# Side-chain substitutions in a minibinder against a DUF2267 domain-containing protein

Target, the DUF2267 domain-containing protein of Desulfocurvibacter africanus: MRYDAFLQDVRDRLQPGERDMAETAVAATLAALGVALSKEGRADLAPQLPKELKAHFSAGLENGLDTAELFLARVAQTMNLDTTAVEPMVSAVMAALRDAVSEGALRNALSTLPPDYNRILGLESQGPARGAMP

Starting binder, 88 residues: DDDDELEEIFERLGGVSEKQKKILRKFYKKYSKNFSPSEIFSLLYVLLLALHALEKAEDDEDAKKAAKFYLKIAKKFIKKAKKAAAKQ

The site is mostly helical and faces the binder's third and fourth helices. It includes target Thr24, Ala27 and Ala31, the stretch from Lys51 to Leu61, and the stretch from Arg74 to Asn80. Below, target residues are labelled as such, and all others belong to the binder. No binding measurements enter this account; every structure and outcome is predicted.

## Lysine in place of Leu13, threonine in place of Ser42, leucine in place of His52

In the starting design, the current lead, Leu13 grazes target Gly64, Ser42 rests against target Gln77, and His52 hydrogen-bonds to the backbone of target Ala59. This candidate is predicted to bind far less strongly and is set aside. It cannot be placed reliably on the target. Leucine cannot make the histidine's hydrogen bond, but any of the substitutions could be responsible.

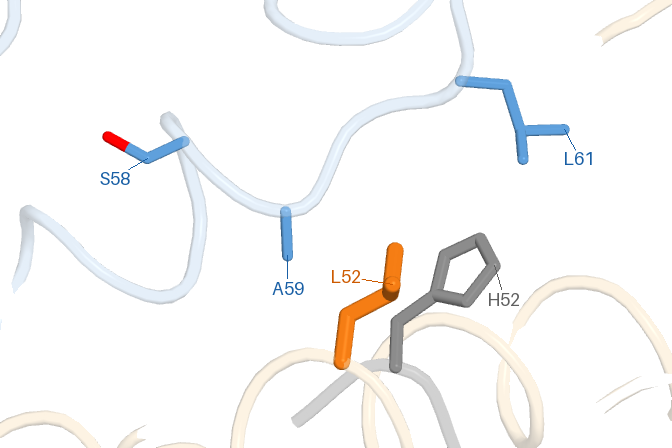
Leucine in place of His52 near target Ser58, Ala59 and Leu61, with the old side chain gray, the new one orange and target residues blue. Here and below, any dashes link polar atoms that lie close in one sampled model; a bond that most other predictions lack is treated as absent in the text.

## Asparagine in place of Lys80

Lys80, on helix 4, only brushes target Asn80. The substitution seems to leave predicted affinity about intact and is not kept. The new asparagine has no lasting target contact, while Leu48 gains one with target Leu61. The lysine appears to contribute little.

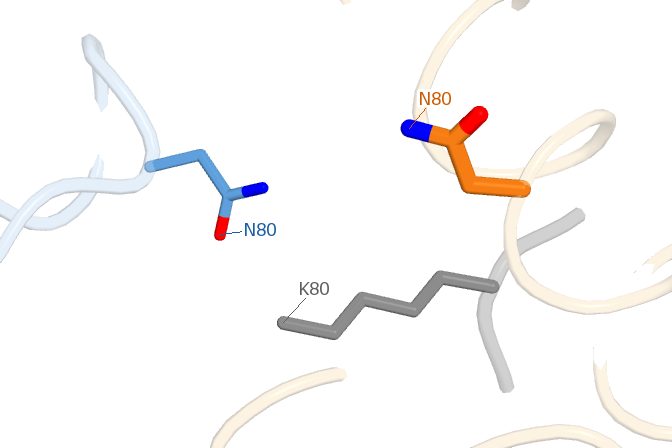
Asparagine in place of binder Lys80, beside target Asn80.

## Methionine in place of Phe77

Phe77 lightly touches target Gln77 and Thr78. Modelled against the target, the candidate shows essentially no change in affinity, and phenylalanine stays. Methionine makes the same glancing contacts, suggesting that either hydrophobic side chain serves at this edge.

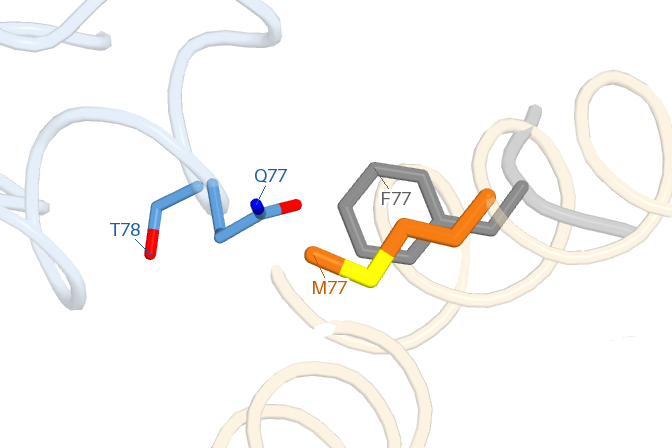
Methionine in place of Phe77, near target Gln77 and Thr78.

## Arginine in place of Leu49, proline in place of Ala66, tyrosine in place of Phe69

Leu49 lies against target Ala31 and Ala59, Ala66 skims target Ala55 and His56, and Phe69 covers target Thr24 and Ala27. The prediction is a large affinity loss, and the lead stands. No dependable binding geometry emerges. A charge among alanines and a proline within helix 4 are both plausible causes, though neither is isolated.

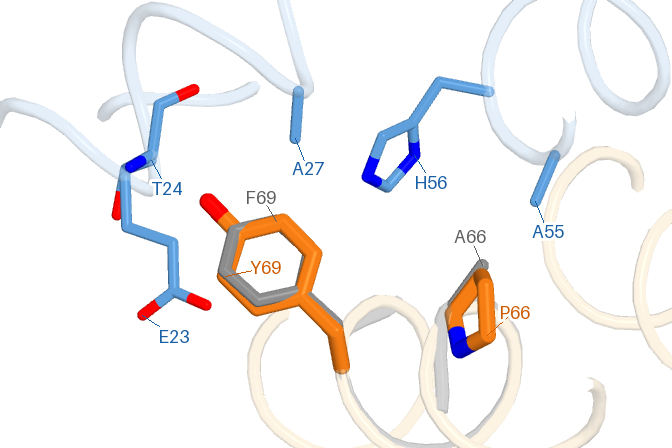
Tyrosine in place of Phe69 and proline in place of Ala66, overlaid on the lead's pose near target Thr24, Ala27, Ala55 and His56.

## Asparagine in place of His52, leucine in place of Ala53 and Ala63

His52 bonds to the backbone of target Ala59, while Ala53 and Ala63 scarcely reach target Ala59 and Ala55, respectively. This candidate is predicted to bind more strongly and becomes the current lead.

Asn52 preserves the hydrogen bond, Leu53 meets target Ser58 and Ala59, and Leu63 settles against target Ala55. Tyr70 gains contact with target Ala27, including a backbone hydrogen bond, while Leu49 loses target Ala31. The leucines may fill space the alanines leave open, but the gain belongs to the set.

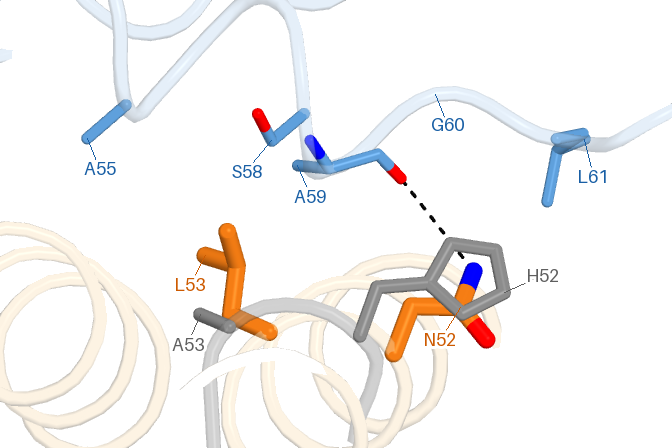
Asparagine in place of His52 and leucine in place of Ala53, near target Ala55, Ser58 and Ala59.

## Phenylalanine in place of Val46

Val46, on helix 3, sits against target Thr78. The substitution seems to diminish predicted affinity sharply and is dropped. Phe46 still meets the threonine, but Phe69 loses target Glu23, Phe77 loses target Asn80, and Tyr70 loses its bond to target Ala27. The larger ring may lever helix 4 out of position.

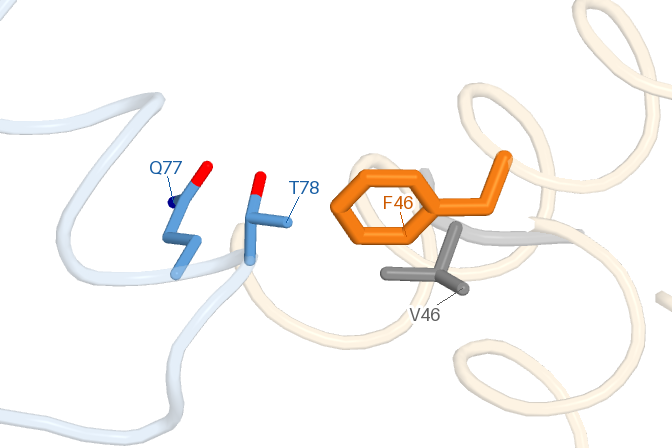
Phenylalanine in place of Val46, near target Gln77 and Thr78.

## Glutamine in place of Asp62, leucine in place of Phe69, glycine in place of Tyr70

Asp62 contacts target Lys51, and Phe69 spans target Glu23, Thr24 and Ala27. Tyr70 hydrogen-bonds to target His56 and the Ala27 backbone and touches target Thr78. Modelling gives a large loss in affinity, so the lead is unchanged. The candidate's position on the target is uncertain. Removing two aromatic rings and a charge together plausibly strips helix 4 of its grip.

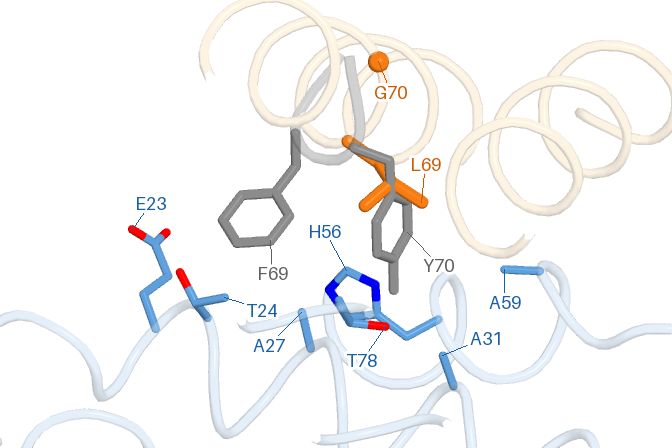
Leucine in place of Phe69 and glycine in place of Tyr70, overlaid on the lead's pose near target Thr24, Ala27 and His56.

## Lysine in place of Leu13, arginine in place of Leu49, serine in place of Ile73

Leu13 grazes target Leu61, Leu49 contacts target Ala59, and Ile73 just reaches target Thr24 and Thr78. Predicted affinity falls steeply, and the candidate is discarded. No reliable complex is obtained. Each substitution replaces a hydrophobic side chain with a polar one, which could disturb the interface or the binder's own fold.

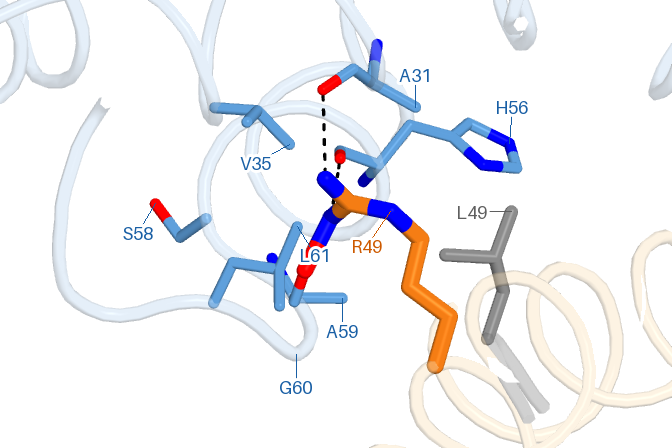
Arginine in place of Leu49, near target Ala31, Val35 and Ala59.

## Phenylalanine in place of Leu53

Leu53 lies against target Ser58 and Ala59. The phenylalanine candidate is expected to bind less strongly, and leucine stays. The ring meets target Ala55, His56 and Ala59, while Asp62 loses target Lys51 and Tyr70 no longer nestles against target Ala27. Accommodating the ring appears to cost contacts elsewhere.

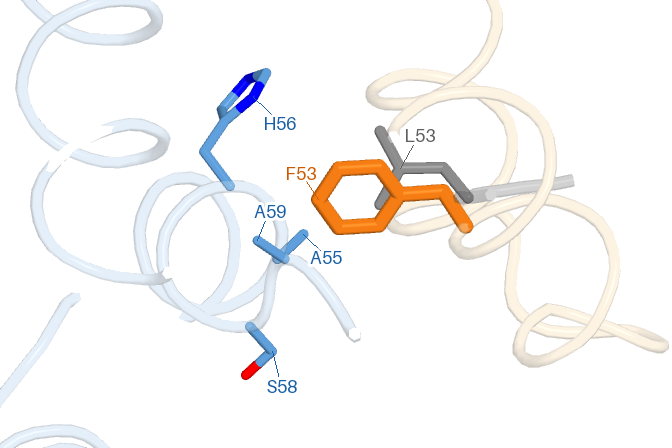
Phenylalanine in place of Leu53, near target Ala55, His56, Ser58 and Ala59.

## Aspartate in place of Leu49

Leu49 presses against target Ala59. Aspartate seems to diminish predicted affinity greatly and is not kept. The model finds no convincing placement. Burying a charge against alanine is likely costly, which also fits both earlier candidates with arginine here.

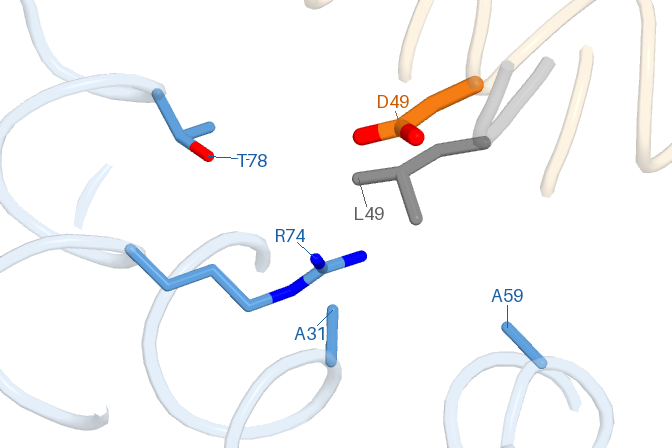
Aspartate in place of Leu49, near target Ala31, Ala59, Arg74 and Thr78.

## Glutamine in place of Leu53

Leu53 offers a nonpolar surface to target Ser58 and Ala59. Against the target, this candidate shows a computed loss in affinity, and the lead holds. Gln53 hydrogen-bonds to target Ser58 and the Ala55 backbone, and new contacts appear elsewhere, including Tyr45 with target Val35. However, Tyr70 parts from target Ala27 and Phe41 from target Gln77. The new bonds may not repay these losses and the cost of taking an amide out of water.

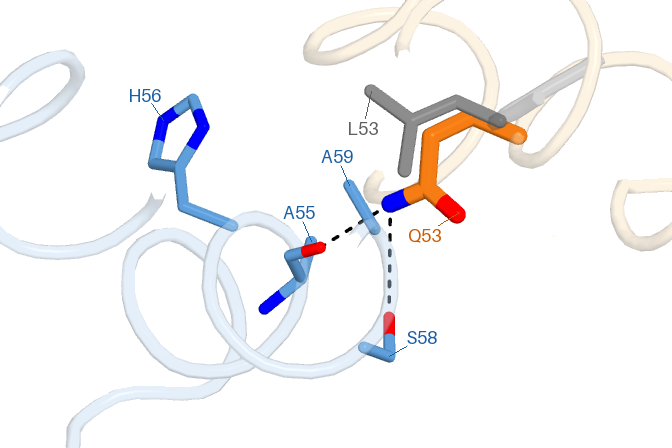
Glutamine in place of Leu53, near target Ala55, Ser58 and Ala59.

## Leucine in place of Ile73

Ile73 makes only marginal contact with target Thr24 and Thr78. The prediction is a large affinity gain, and this candidate becomes the current lead. Leu73 fits against both threonines, Ser42 gains a hydrogen bond to target Asn80, and Tyr45 gains contact with target Thr78. Leucine is the same size as isoleucine but branches farther from the backbone, which may improve its reach and suits a helix better.

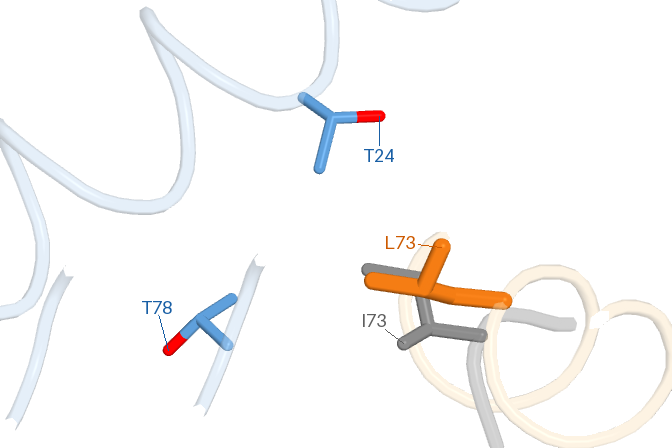
Leucine in place of Ile73, near target Thr24 and Thr78.

## Tryptophan in place of Lys56

Lys56 hydrogen-bonds to the backbone of target Ser58. The tryptophan candidate is predicted to bind far less strongly and is set aside. Trp56 leans on the serine without that bond. The backbone bonds from Asn52 to target Ala59 and from Tyr70 to target Ala27 also vanish, as does a salt bridge from Lys76 to target Asp20. A bulky ring replacing a flexible donor may unseat the binder.

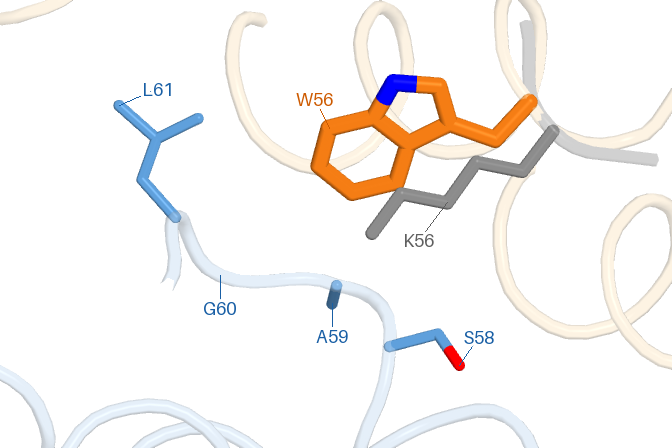
Tryptophan in place of Lys56, near target Ser58, Ala59, Gly60 and Leu61.

## Tryptophan in place of Leu53

Leu53 adjoins target Ser58 and Ala59. Tryptophan seems to diminish predicted affinity severely, so leucine remains. No trustworthy arrangement of the complex results. Together with the milder loss for phenylalanine, this suggests limited room here.

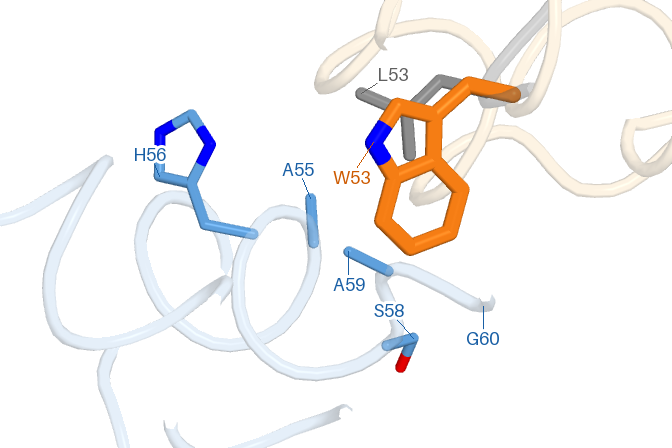
Tryptophan in place of Leu53, near target Ala55, His56, Ser58 and Ala59.

## Glutamine in place of Phe41, methionine in place of Tyr45, alanine in place of Tyr70

Phe41 contacts target Gln77, Tyr45 lies along target Arg74, Gln77 and Thr78, and Tyr70 bonds to target Ala27 and His56. The modelled result is a large loss in affinity, and the candidate is dropped. Its binding mode is unresolved. Aromatic surface disappears from both interface helices, and the individual costs cannot be separated.

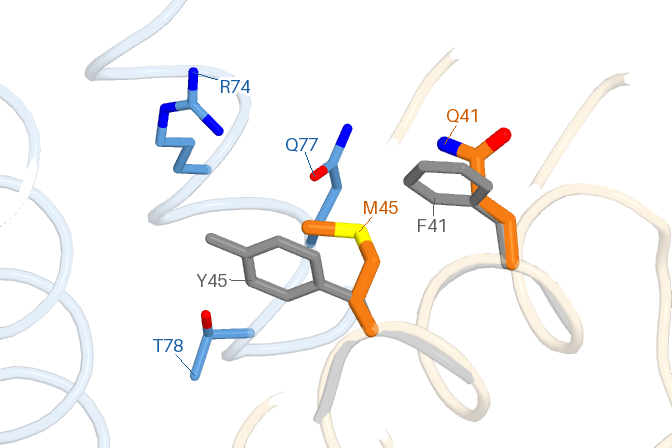
Methionine in place of Tyr45 and glutamine in place of Phe41, overlaid on the lead's pose near target Arg74, Gln77 and Thr78.

## Asparagine in place of Ser42

Ser42 hydrogen-bonds to target Asn80 and the Gln77 backbone. Predicted affinity rises, making this candidate the current lead. Asn42 touches both residues but keeps only the bond to target Asn80, while Tyr70 gains contact with target Thr78. The amide may suit this polar edge, though the contacts do not clearly explain the gain.

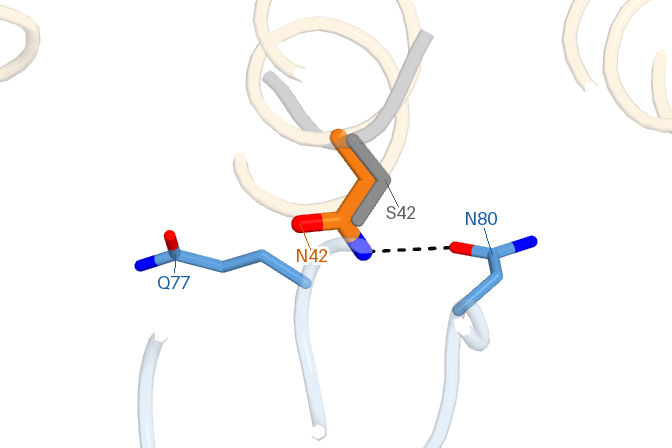
Asparagine in place of Ser42, near target Gln77 and Asn80.

## Glutamate in place of Phe69

Phe69 covers target Glu23, Thr24, Ala27 and His56. The glutamate candidate is expected to bind less strongly and is not kept. Those packing contacts disappear, and Glu69 sits close to target Glu23. Lost nonpolar surface and like-charge repulsion are the likely reasons.

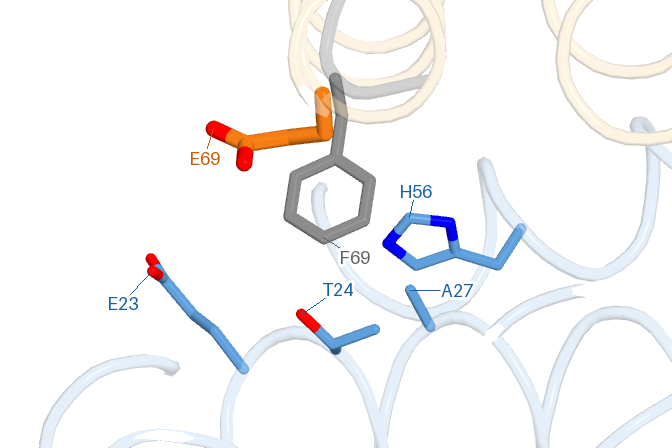
Glutamate in place of Phe69, near target Glu23, Thr24, Ala27 and His56.

## The final design and the target's preferences

The best design carries Asn42, Asn52, Leu53, Leu63 and Leu73. It is predicted to bind far more strongly than the start, with a confidently modelled interface.

Final binder: DDDDELEEIFERLGGVSEKQKKILRKFYKKYSKNFSPSEIFNLLYVLLLALNLLEKAEDDEDLKKAAKFYLKLAKKFIKKAKKAAAKQ

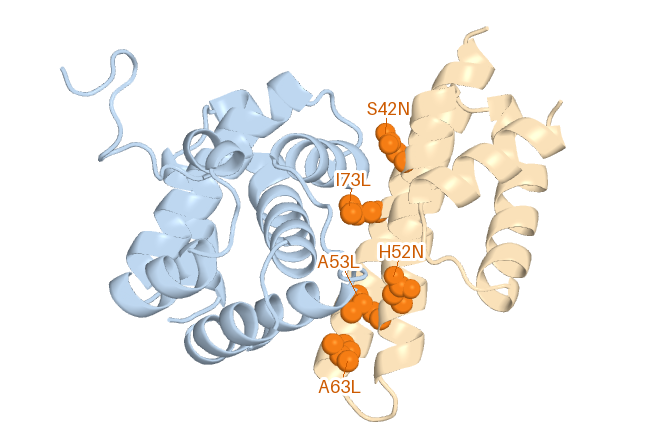
The final complex, with the target pale blue, the binder pale orange and side chains that differ from the start as orange spheres.

The predictions favor aliphatic side chains against the target's small residues: Val46 at target Thr78, Leu49 and Leu53 at target Ala59, Leu63 at target Ala55, and Leu73 at target Thr24. Leucine rather than isoleucine at 73 gives the largest single improvement. The predictions also favor keeping Phe69 over target Thr24 and Ala27, Tyr70 bonded to target Ala27 and His56, and Phe41 and Tyr45 against target Gln77, although of these only Phe69 is tested alone.

Polar side chains complete the modelled interface. Asn42 bonds to target Asn80, Asn52 and Lys56 bond to the backbone of target Ala59 and Ser58, respectively, and Asp62 forms a salt bridge with target Lys51. Positions 77 and 80 tolerate the substitutions tried. The predictions disfavor aromatic bulk at 46, 53 and 56, glutamine at 53, charge at 49, and an acidic side chain at 69 beside target Glu23.